# Reading a nanobody interface with a CheY family response regulator

The target is a CheY family response regulator from Gammaproteobacteria, part of a chemotaxis signal relay, and the sequence may represent just one domain. The site spans helices, a strand and neighbouring loops, mixing small hydrophobic side chains with aspartates.

Target sequence: MKKRILLVEDNLATQSQLIEILQALGYSPATANDGLGGLNLALNKRFDLIITDHKMPLMDGLVLARNLREDSFYKNVPIVLLTTDDYSLVAARAEKLNINTVLAKPLNKGDLAAALNDYAEQDIA

The binder is a 113-residue nanobody, starting as: EVQLVESGGGVVQPGGSLRLSCVASRISIRFRAMAWYRQTPGNQRDWLATITSRGSTAYADSVKGRFTVSRDNAKNTVYLQMNSLRPEDTALYYCRDSSSGYWGQGTLVTVSS

Predicted complex (target, then binder):
Amino acid sequence: MKKRILLVEDNLATQSQLIEILQALGYSPATANDGLGGLNLALNKRFDLIITDHKMPLMDGLVLARNLREDSFYKNVPIVLLTTDDYSLVAARAEKLNINTVLAKPLNKGDLAAALNDYAEQDIA
Amino acid sequence: EVQLVESGGGVVQPGGSLRLSCVASRISIRFRAMAWYRQTPGNQRDWLATITSRGSTAYADSVKGRFTVSRDNAKNTVYLQMNSLRPEDTALYYCRDSSSGYWGQGTLVTVSS
């Protein structure tokens, strides 16, 4: 069964690029343009994987993750954080929020494919 | 600050094998996605393989079935096992930390008959 993916990205060109990558990998993501929209979607429709940009206006990806982790359903749902920041600046917060997948922007399709394979528990190896 | 050092490159005949190593310093690879790329003269770097912190992998079609990426977190090292090497595999091979975007310096592999 394909994972239900929520993609949260405020830059529309980047969002379109990520949708194309995910579609080429066989996924049809739901999208939100900001952290509040993402949170609202996640709480009203259940997702198996969250992909979020780090830096977004109002509610950034780390704040989004913190809010999701307070919901019992999302306590252990994988979150992929996409960032242009120095990894050392985000690592401690990402660890505290159980974000085990941080990928640098600009994003490589292969890196995203590998990350999605982490969470495809039904895949035959 | 981050330093990735590739090794294990060399000259090998077609059909041969090599194992590349990438040792990281000043960071732990334990929670990072790590990748291998290669570059031929006049071309951009081509992605070959990625291994996640949880051990899942993905490969470029050109190397799938011939190359295997693996990691040893205790040694802070990522490996690329390259089998059934062909002349077109001749390239400079780079390790990359996909979580931070940092690159190694590269190790040269020459496949010649």

Every structure, outcome and statement about binding here comes from computational prediction, not measurement. Numbering is sequential along each chain and follows no antibody scheme.

In the starting model, the binder's first binding loop, CDR1, touches target Tyr87 and Glu95. CDR2 lies along the target helix carrying Asp111, Ala114, Asn117 and Asp118, while CDR3 meets target Asp111 and the strand at Val102 and Ala104. Each step makes a pair of replacements in the current lead, the best design so far.

## The loops around the target's helix and strand

What happens on changing threonine 50 to histidine in CDR2 and glycine 101 to phenylalanine in CDR3?

The variant scores far below the starting design and is dropped. Binder Thr50 hydrogen bonds to target Asp111 and rests against Ala114, while binder Gly101 only grazes target Ala104. No reliable pose emerges for the variant. The new rings may be too bulky, but their effects cannot be separated.

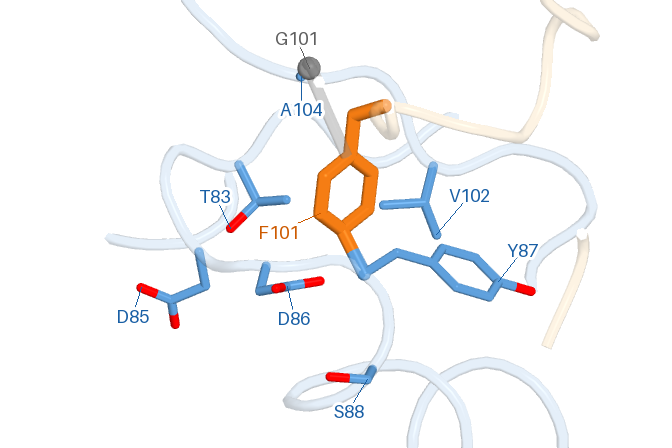
Glycine 101 to phenylalanine, with the old residue gray, the new side chain orange and target residues, including Asp86, Tyr87 and Ala104, blue. Each close-up shows one of several predicted models, with close polar atoms joined by dashes; the discussion ignores those that don't recur across predictions.

How does CDR2 respond to threonine 52 to isoleucine with arginine 54 to lysine?

Predicted affinity is about unchanged, and the starting design stays. Binder Ile52 gives up threonine's hydrogen bond to target Asp118 but adds packing against Ala115. Binder Lys54 still touches target Asp118 but not Tyr119, and binder Ser56 loses contact with target Asn117. The added hydrophobic contact may offset these losses.

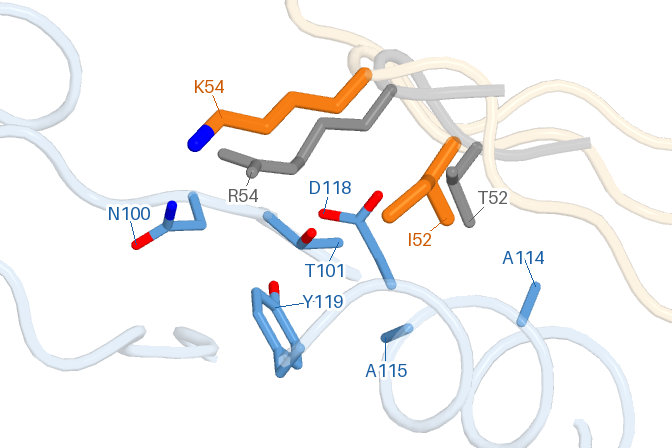
Threonine 52 to isoleucine and arginine 54 to lysine, with target Ala114, Ala115, Asp118 and Tyr119.

What follows from alanine 33 to valine in CDR1 and threonine 57 to alanine in CDR2?

This pair is expected to enhance affinity, and both replacements enter the current lead. Binder Ala33 scarcely reaches target Leu103, whereas Val33 packs against it. Binder residue 57 hydrogen bonds to target Asn117 through its backbone, so alanine keeps that bond. The new hydrophobic packing is the likelier explanation, though neither replacement is tested alone.

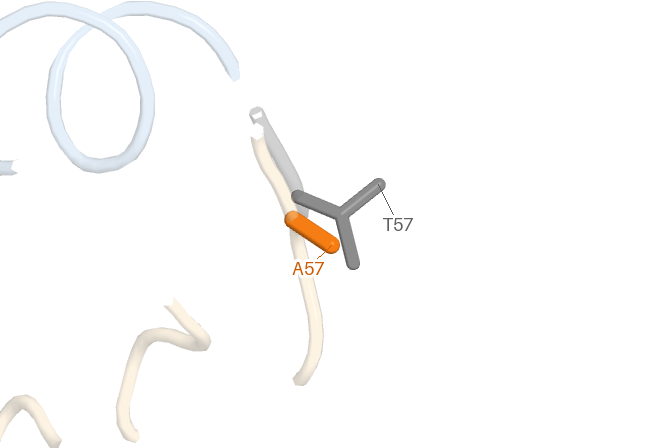
Threonine 57 to alanine, with no target residue near enough to be drawn.

## Near target Asp86, Tyr87 and Asp111

How does the design fare with alanine 35 to valine in CDR1 and tyrosine 102 to tryptophan in CDR3?

It scores far below the current lead, so neither is kept. Binder Ala35 and Tyr102 make only glancing contact with target Asp111 and Asp86, respectively, and the variant cannot be placed reliably. Such light contacts do not explain so large a drop.

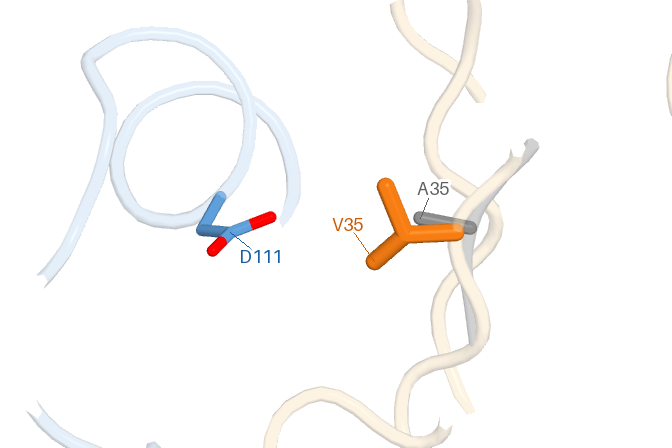
Alanine 35 to valine, with target Asp111.

What is the effect of arginine 32 to phenylalanine in CDR1 with glycine 101 to valine in CDR3?

The pair is expected to reduce affinity sharply and is discarded. Binder Arg32 lies against target Tyr87, and binder Gly101 skims target Ala104. Phenylalanine could in principle stack on tyrosine, but no dependable complex is predicted. Losing a positive charge near an acidic loop, or stiffening CDR3, may be responsible.

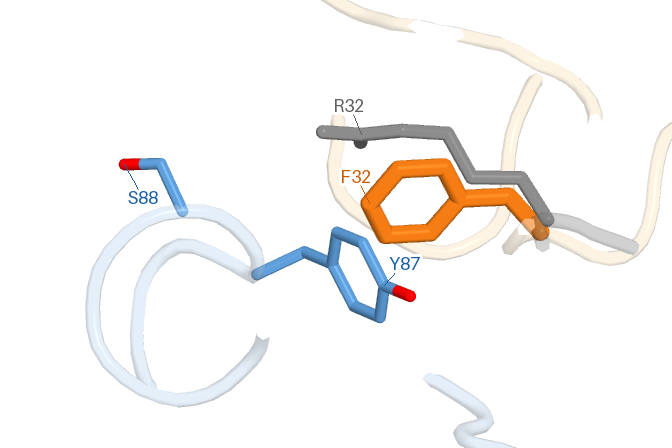
Arginine 32 to phenylalanine, overlaid on the earlier design's pose, with target Tyr87 and Ser88.

## The helix face and neighbouring Leu103

Suppose CDR2 takes threonine 50 to tyrosine and serine 56 to tyrosine: what results?

The variant scores far below the current lead and is set aside. Binder Thr50 and Ser56 hydrogen bond to target Asp111 and Asp118, respectively, while the tyrosines' contacts are uncertain. Tyrosine retains a hydroxyl but holds it much farther from the backbone, probably too far for a loop lying close to the helix.

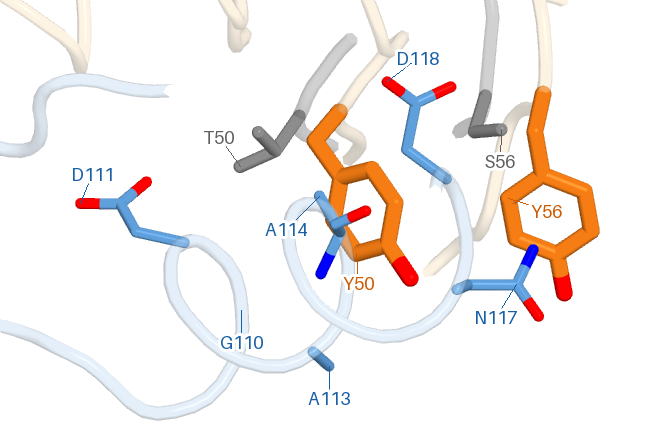
Threonine 50 to tyrosine and serine 56 to tyrosine, with target Asp111, Ala114, Asn117 and Asp118.

What about serine 56 to aspartate and alanine 58 to glycine, both in CDR2?

A large reduction in affinity is expected, and the current lead stands. The variant has no trustworthy pose, but aspartate would put a negative charge where binder Ser56 bonds to target Asp118, inviting repulsion. Glycine also removes the methyl group of binder Ala58, which sits against target Ala113 and Ala114.

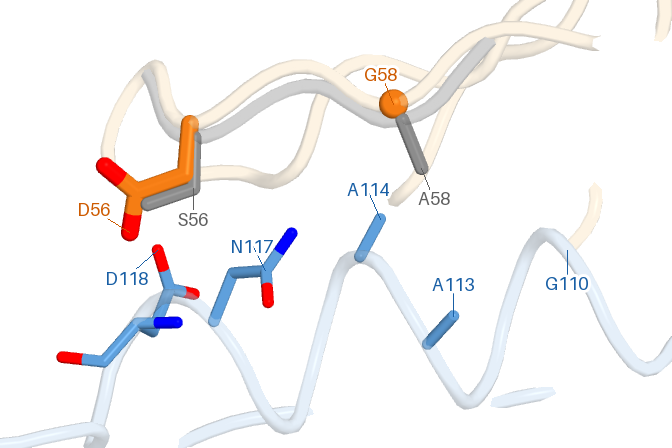
Serine 56 to aspartate and alanine 58 to glycine, overlaid on the earlier design's pose, with target Ala113, Ala114, Asn117 and Asp118.

Where do valine 33 to tryptophan in CDR1 and serine 53 to threonine in CDR2 leave the design?

It scores far below the current lead, and both are dropped. Binder Val33 fits against target Leu103, while binder Ser53 hardly meets target Asn100. Tryptophan may overfill the space that valine occupies, although there is no convincing model of the variant to confirm this.

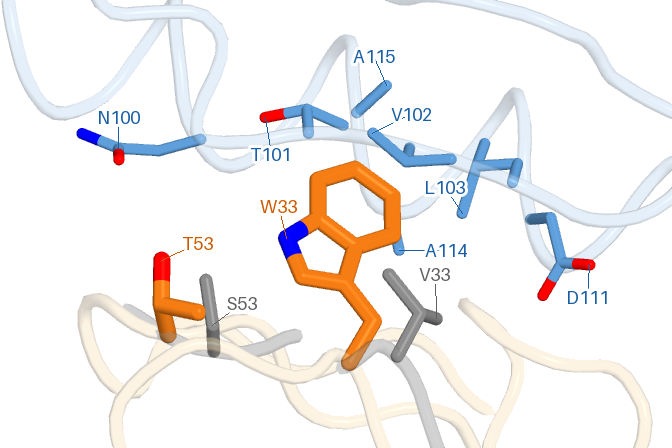
Valine 33 to tryptophan and serine 53 to threonine, with target Asn100, Thr101, Leu103 and Ala115.

What comes of alanine 35 to proline in CDR1 and serine 56 to histidine in CDR2?

Together they are expected to reduce affinity greatly, and neither is retained. The binder's placement becomes uncertain. Proline removes a backbone hydrogen bond donor near target Asp111 and could disturb the nanobody's fold, while histidine may be unable to copy serine's short link to target Asp118.

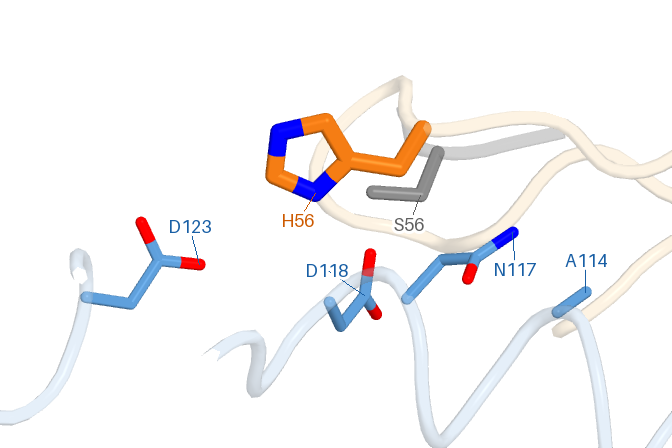
Serine 56 to histidine, with target Ala114, Asn117, Asp118 and Asp123.

How does a variant with valine 33 to leucine in CDR1 and serine 56 to arginine in CDR2 compare?

It scores far below the current lead, which stays. Binder Leu33 reaches target Thr101 and Ala115 as well as Leu103. However, binder Arg56 merely touches target Asp118, without serine's hydrogen bond or its contact with Asn117, and binder Ala57 loses its backbone bond to target Asn117. Extra packing and an opposite charge apparently cannot make up for a loosened CDR2.

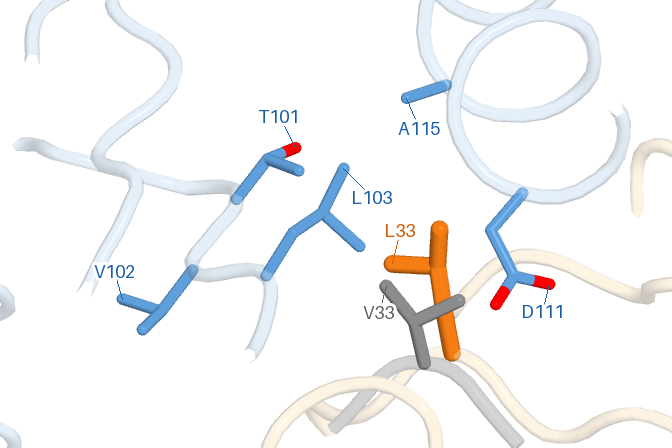
Valine 33 to leucine, with target Thr101, Leu103 and Ala115.

What do threonine 50 to asparagine in CDR2 and serine 99 to glycine in CDR3 do?

They are expected to reduce affinity substantially and are left behind. No credible pose is found. Asparagine is polar, yet may not match how binder Thr50 both bonds to target Asp111 and packs against Ala114. Glycine may weaken the hold of binder Ser99 on target Tyr87 and the Val102 backbone.

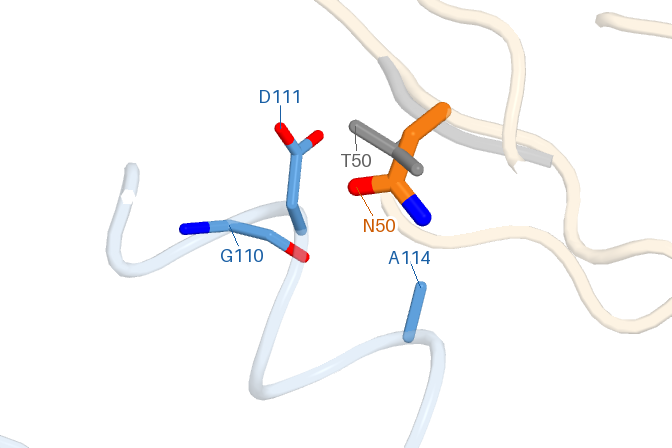
Threonine 50 to asparagine, overlaid on the earlier design's pose, with target Gly110, Asp111 and Ala114.

What if the step is valine 33 to glutamate in CDR1 with alanine 58 to isoleucine in CDR2?

The result scores far below the current lead and is not kept. Binder Glu33 still touches target Leu103 but brings its negative charge close to target Asp111. Binder Ile58 keeps alanine's partners, yet binder Ser56 and Ala57 both lose contact with target Asn117. Charge repulsion and a displaced CDR2 are both plausible causes.

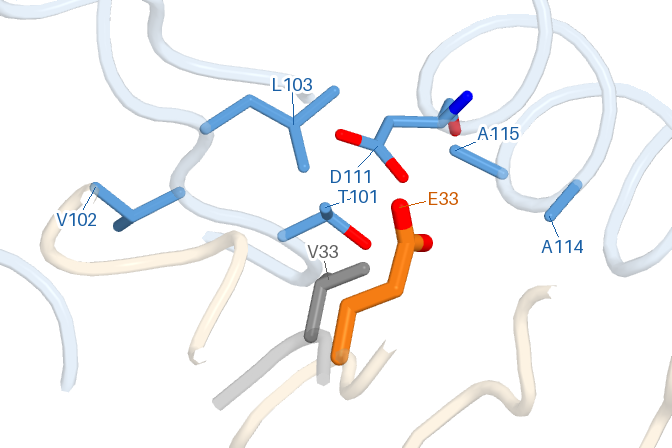
Valine 33 to glutamate, with target Leu103, Asp111, Ala114 and Ala115.

## CDR3 at the Asp86 loop, CDR2 at the helix

How does CDR3 respond to glycine 101 to asparagine and tyrosine 102 to arginine?

The variant scores above the current lead and takes its place. Where binder Tyr102 only brushes target Asp86, Arg102 forms a salt bridge. Binder Asn101 lightly touches target Ala104, Lys105 and Pro106. Elsewhere, binder Ser100 gains a hydrogen bond to target Asp86, binder Arg96 bonds to the target Pro106 backbone, and binder Phe31 meets target Tyr87. The charge pair may settle the whole loop, though asparagine could contribute too.

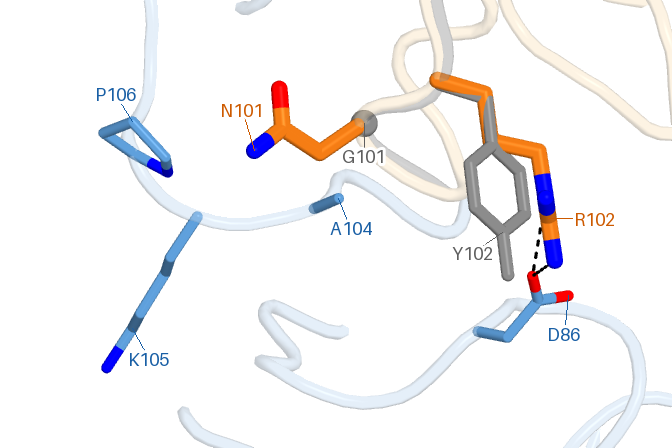
Glycine 101 to asparagine and tyrosine 102 to arginine, with target Asp86, Ala104, Lys105 and Pro106.

What follows from threonine 50 to leucine and alanine 58 to proline in CDR2?

This step is expected to reduce affinity markedly, so the current lead is unchanged. The variant's pose is unresolved. Leucine cannot supply the side-chain hydrogen bond from binder Thr50 to target Asp111, and proline may distort the binder's backbone opposite target Ala113 and Ala114.

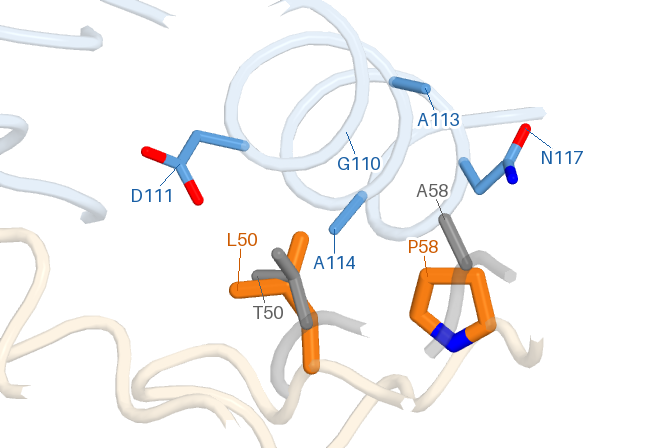
Threonine 50 to leucine and alanine 58 to proline, with target Asp111, Ala113 and Ala114.

What happens with serine 98 to threonine and serine 100 to lysine in CDR3?

The design scores far below the current lead and is discarded. Binder Ser98 pairs backbone to backbone with target Ala104 and bonds to Asp111, while binder Ser100 bonds to target Asp86 and the Tyr87 backbone. The new contacts cannot be modelled reliably, but larger side chains may crowd these close polar links, even with lysine's complementary charge.

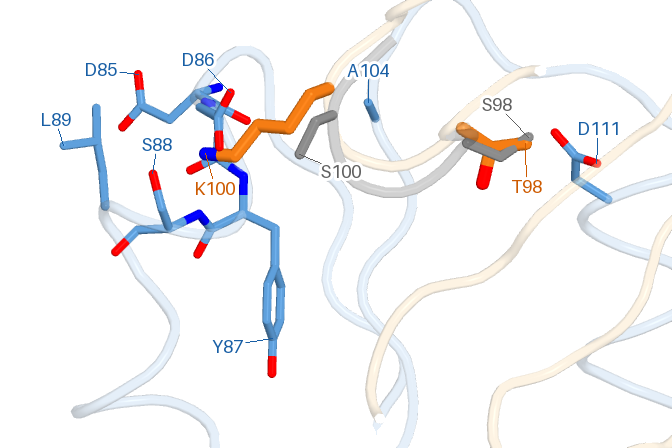
Serine 98 to threonine and serine 100 to lysine, overlaid on the earlier design's pose, with target Asp86, Tyr87, Ala104 and Asp111.

How about serine 100 to isoleucine and asparagine 101 to threonine, also in CDR3?

These are expected to reduce affinity considerably, and neither is carried forward. Binder Ile100 loses serine's hydrogen bonds and only skims target Asp86 and Ala104. Binder Thr101 no longer reaches target Pro106, and binder Arg96 loses its bond there. Binder Phe31 and Ala58 also part from target Tyr87 and Ala113, respectively, suggesting a disturbance that spreads beyond CDR3.

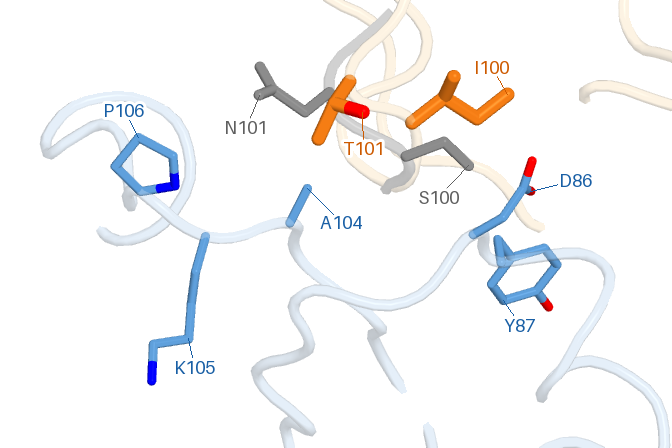
Serine 100 to isoleucine and asparagine 101 to threonine, with target Asp86, Tyr87, Ala104 and Pro106.

What results in CDR2 from threonine 50 to asparagine with alanine 58 to isoleucine?

The combination scores far below the current lead and is dropped. Binder Thr50 and Ala58 both rest on target Ala114, and no well-defined pose emerges without them. Each replacement has already appeared in a low-scoring pair, which suggests a tight fit here without isolating either.

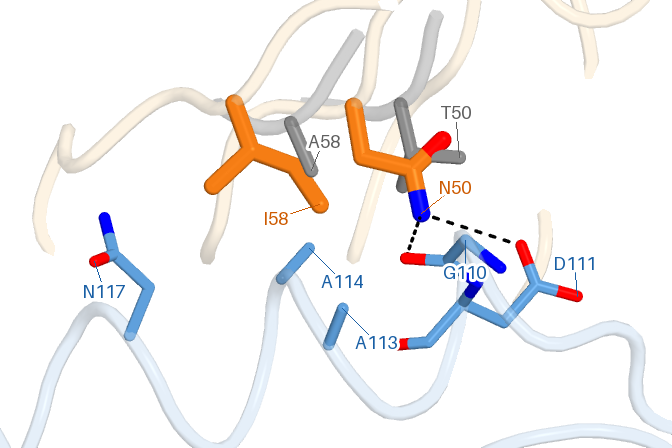
Threonine 50 to asparagine and alanine 58 to isoleucine, with target Asp111, Ala113, Ala114 and Asn117.

What is the effect of serine 56 to threonine in CDR2 and serine 100 to lysine in CDR3?

The pair is expected to reduce affinity steeply, and the current lead remains. The binder's serines bond to target Asp118 and Asp86, respectively, but the variant's contacts are uncertain. Threonine keeps a hydroxyl, and Lys100 appears in another low-scoring variant, so lysine may be the cause. Crowding by threonine's methyl group is also possible.

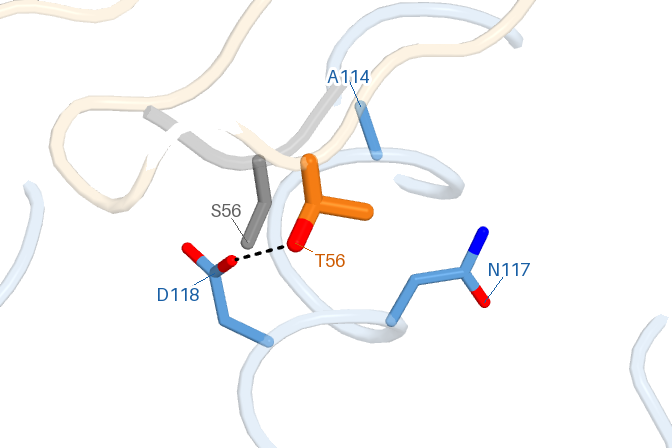
Serine 56 to threonine, with target Ala114, Asn117 and Asp118.

## The whole interface

The best design combines alanine 33 to valine, threonine 57 to alanine, glycine 101 to asparagine and tyrosine 102 to arginine. It scores far above the start, and its interface is predicted with moderate confidence.

Final sequence: EVQLVESGGGVVQPGGSLRLSCVASRISIRFRVMAWYRQTPGNQRDWLATITSRGSAAYADSVKGRFTVSRDNAKNTVYLQMNSLRPEDTALYYCRDSSSNRWGQGTLVTVSS

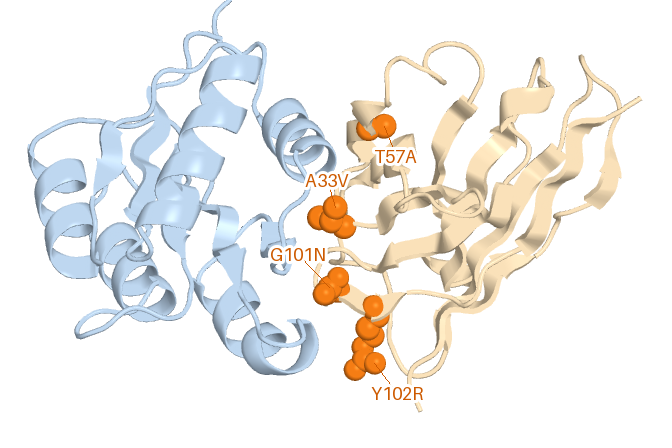
The final complex, with the target pale blue, the binder pale orange and side chains that differ from the start as orange spheres.

The predictions favor small hydroxyl side chains facing the target's aspartates: binder Thr50 and Ser98 at Asp111, Ser56 at Asp118, and Ser100 at Asp86. Salt bridges accompany them, from binder Arg96 to target Asp111 and from binder Arg32 and Arg102 to target Asp86. Backbone hydrogen bonds link binder Ala57 to target Asn117 and binder Ser98 to target Ala104.

For packing, they favor compact hydrophobic residues, with binder Val33 against target Leu103 and binder Ala58 against target Ala113 and Ala114. Binder positions 52 and 54 appear more tolerant, at least of isoleucine and lysine together.

Because replacements come in pairs, preferences at single positions remain inferences. With that caution, the predictions favor avoiding bulk at binder positions 50, 56, 58 and 100, negative charge at 33 and 56, hydrophobic or beta-branched side chains at 101, and proline at 35 and 58.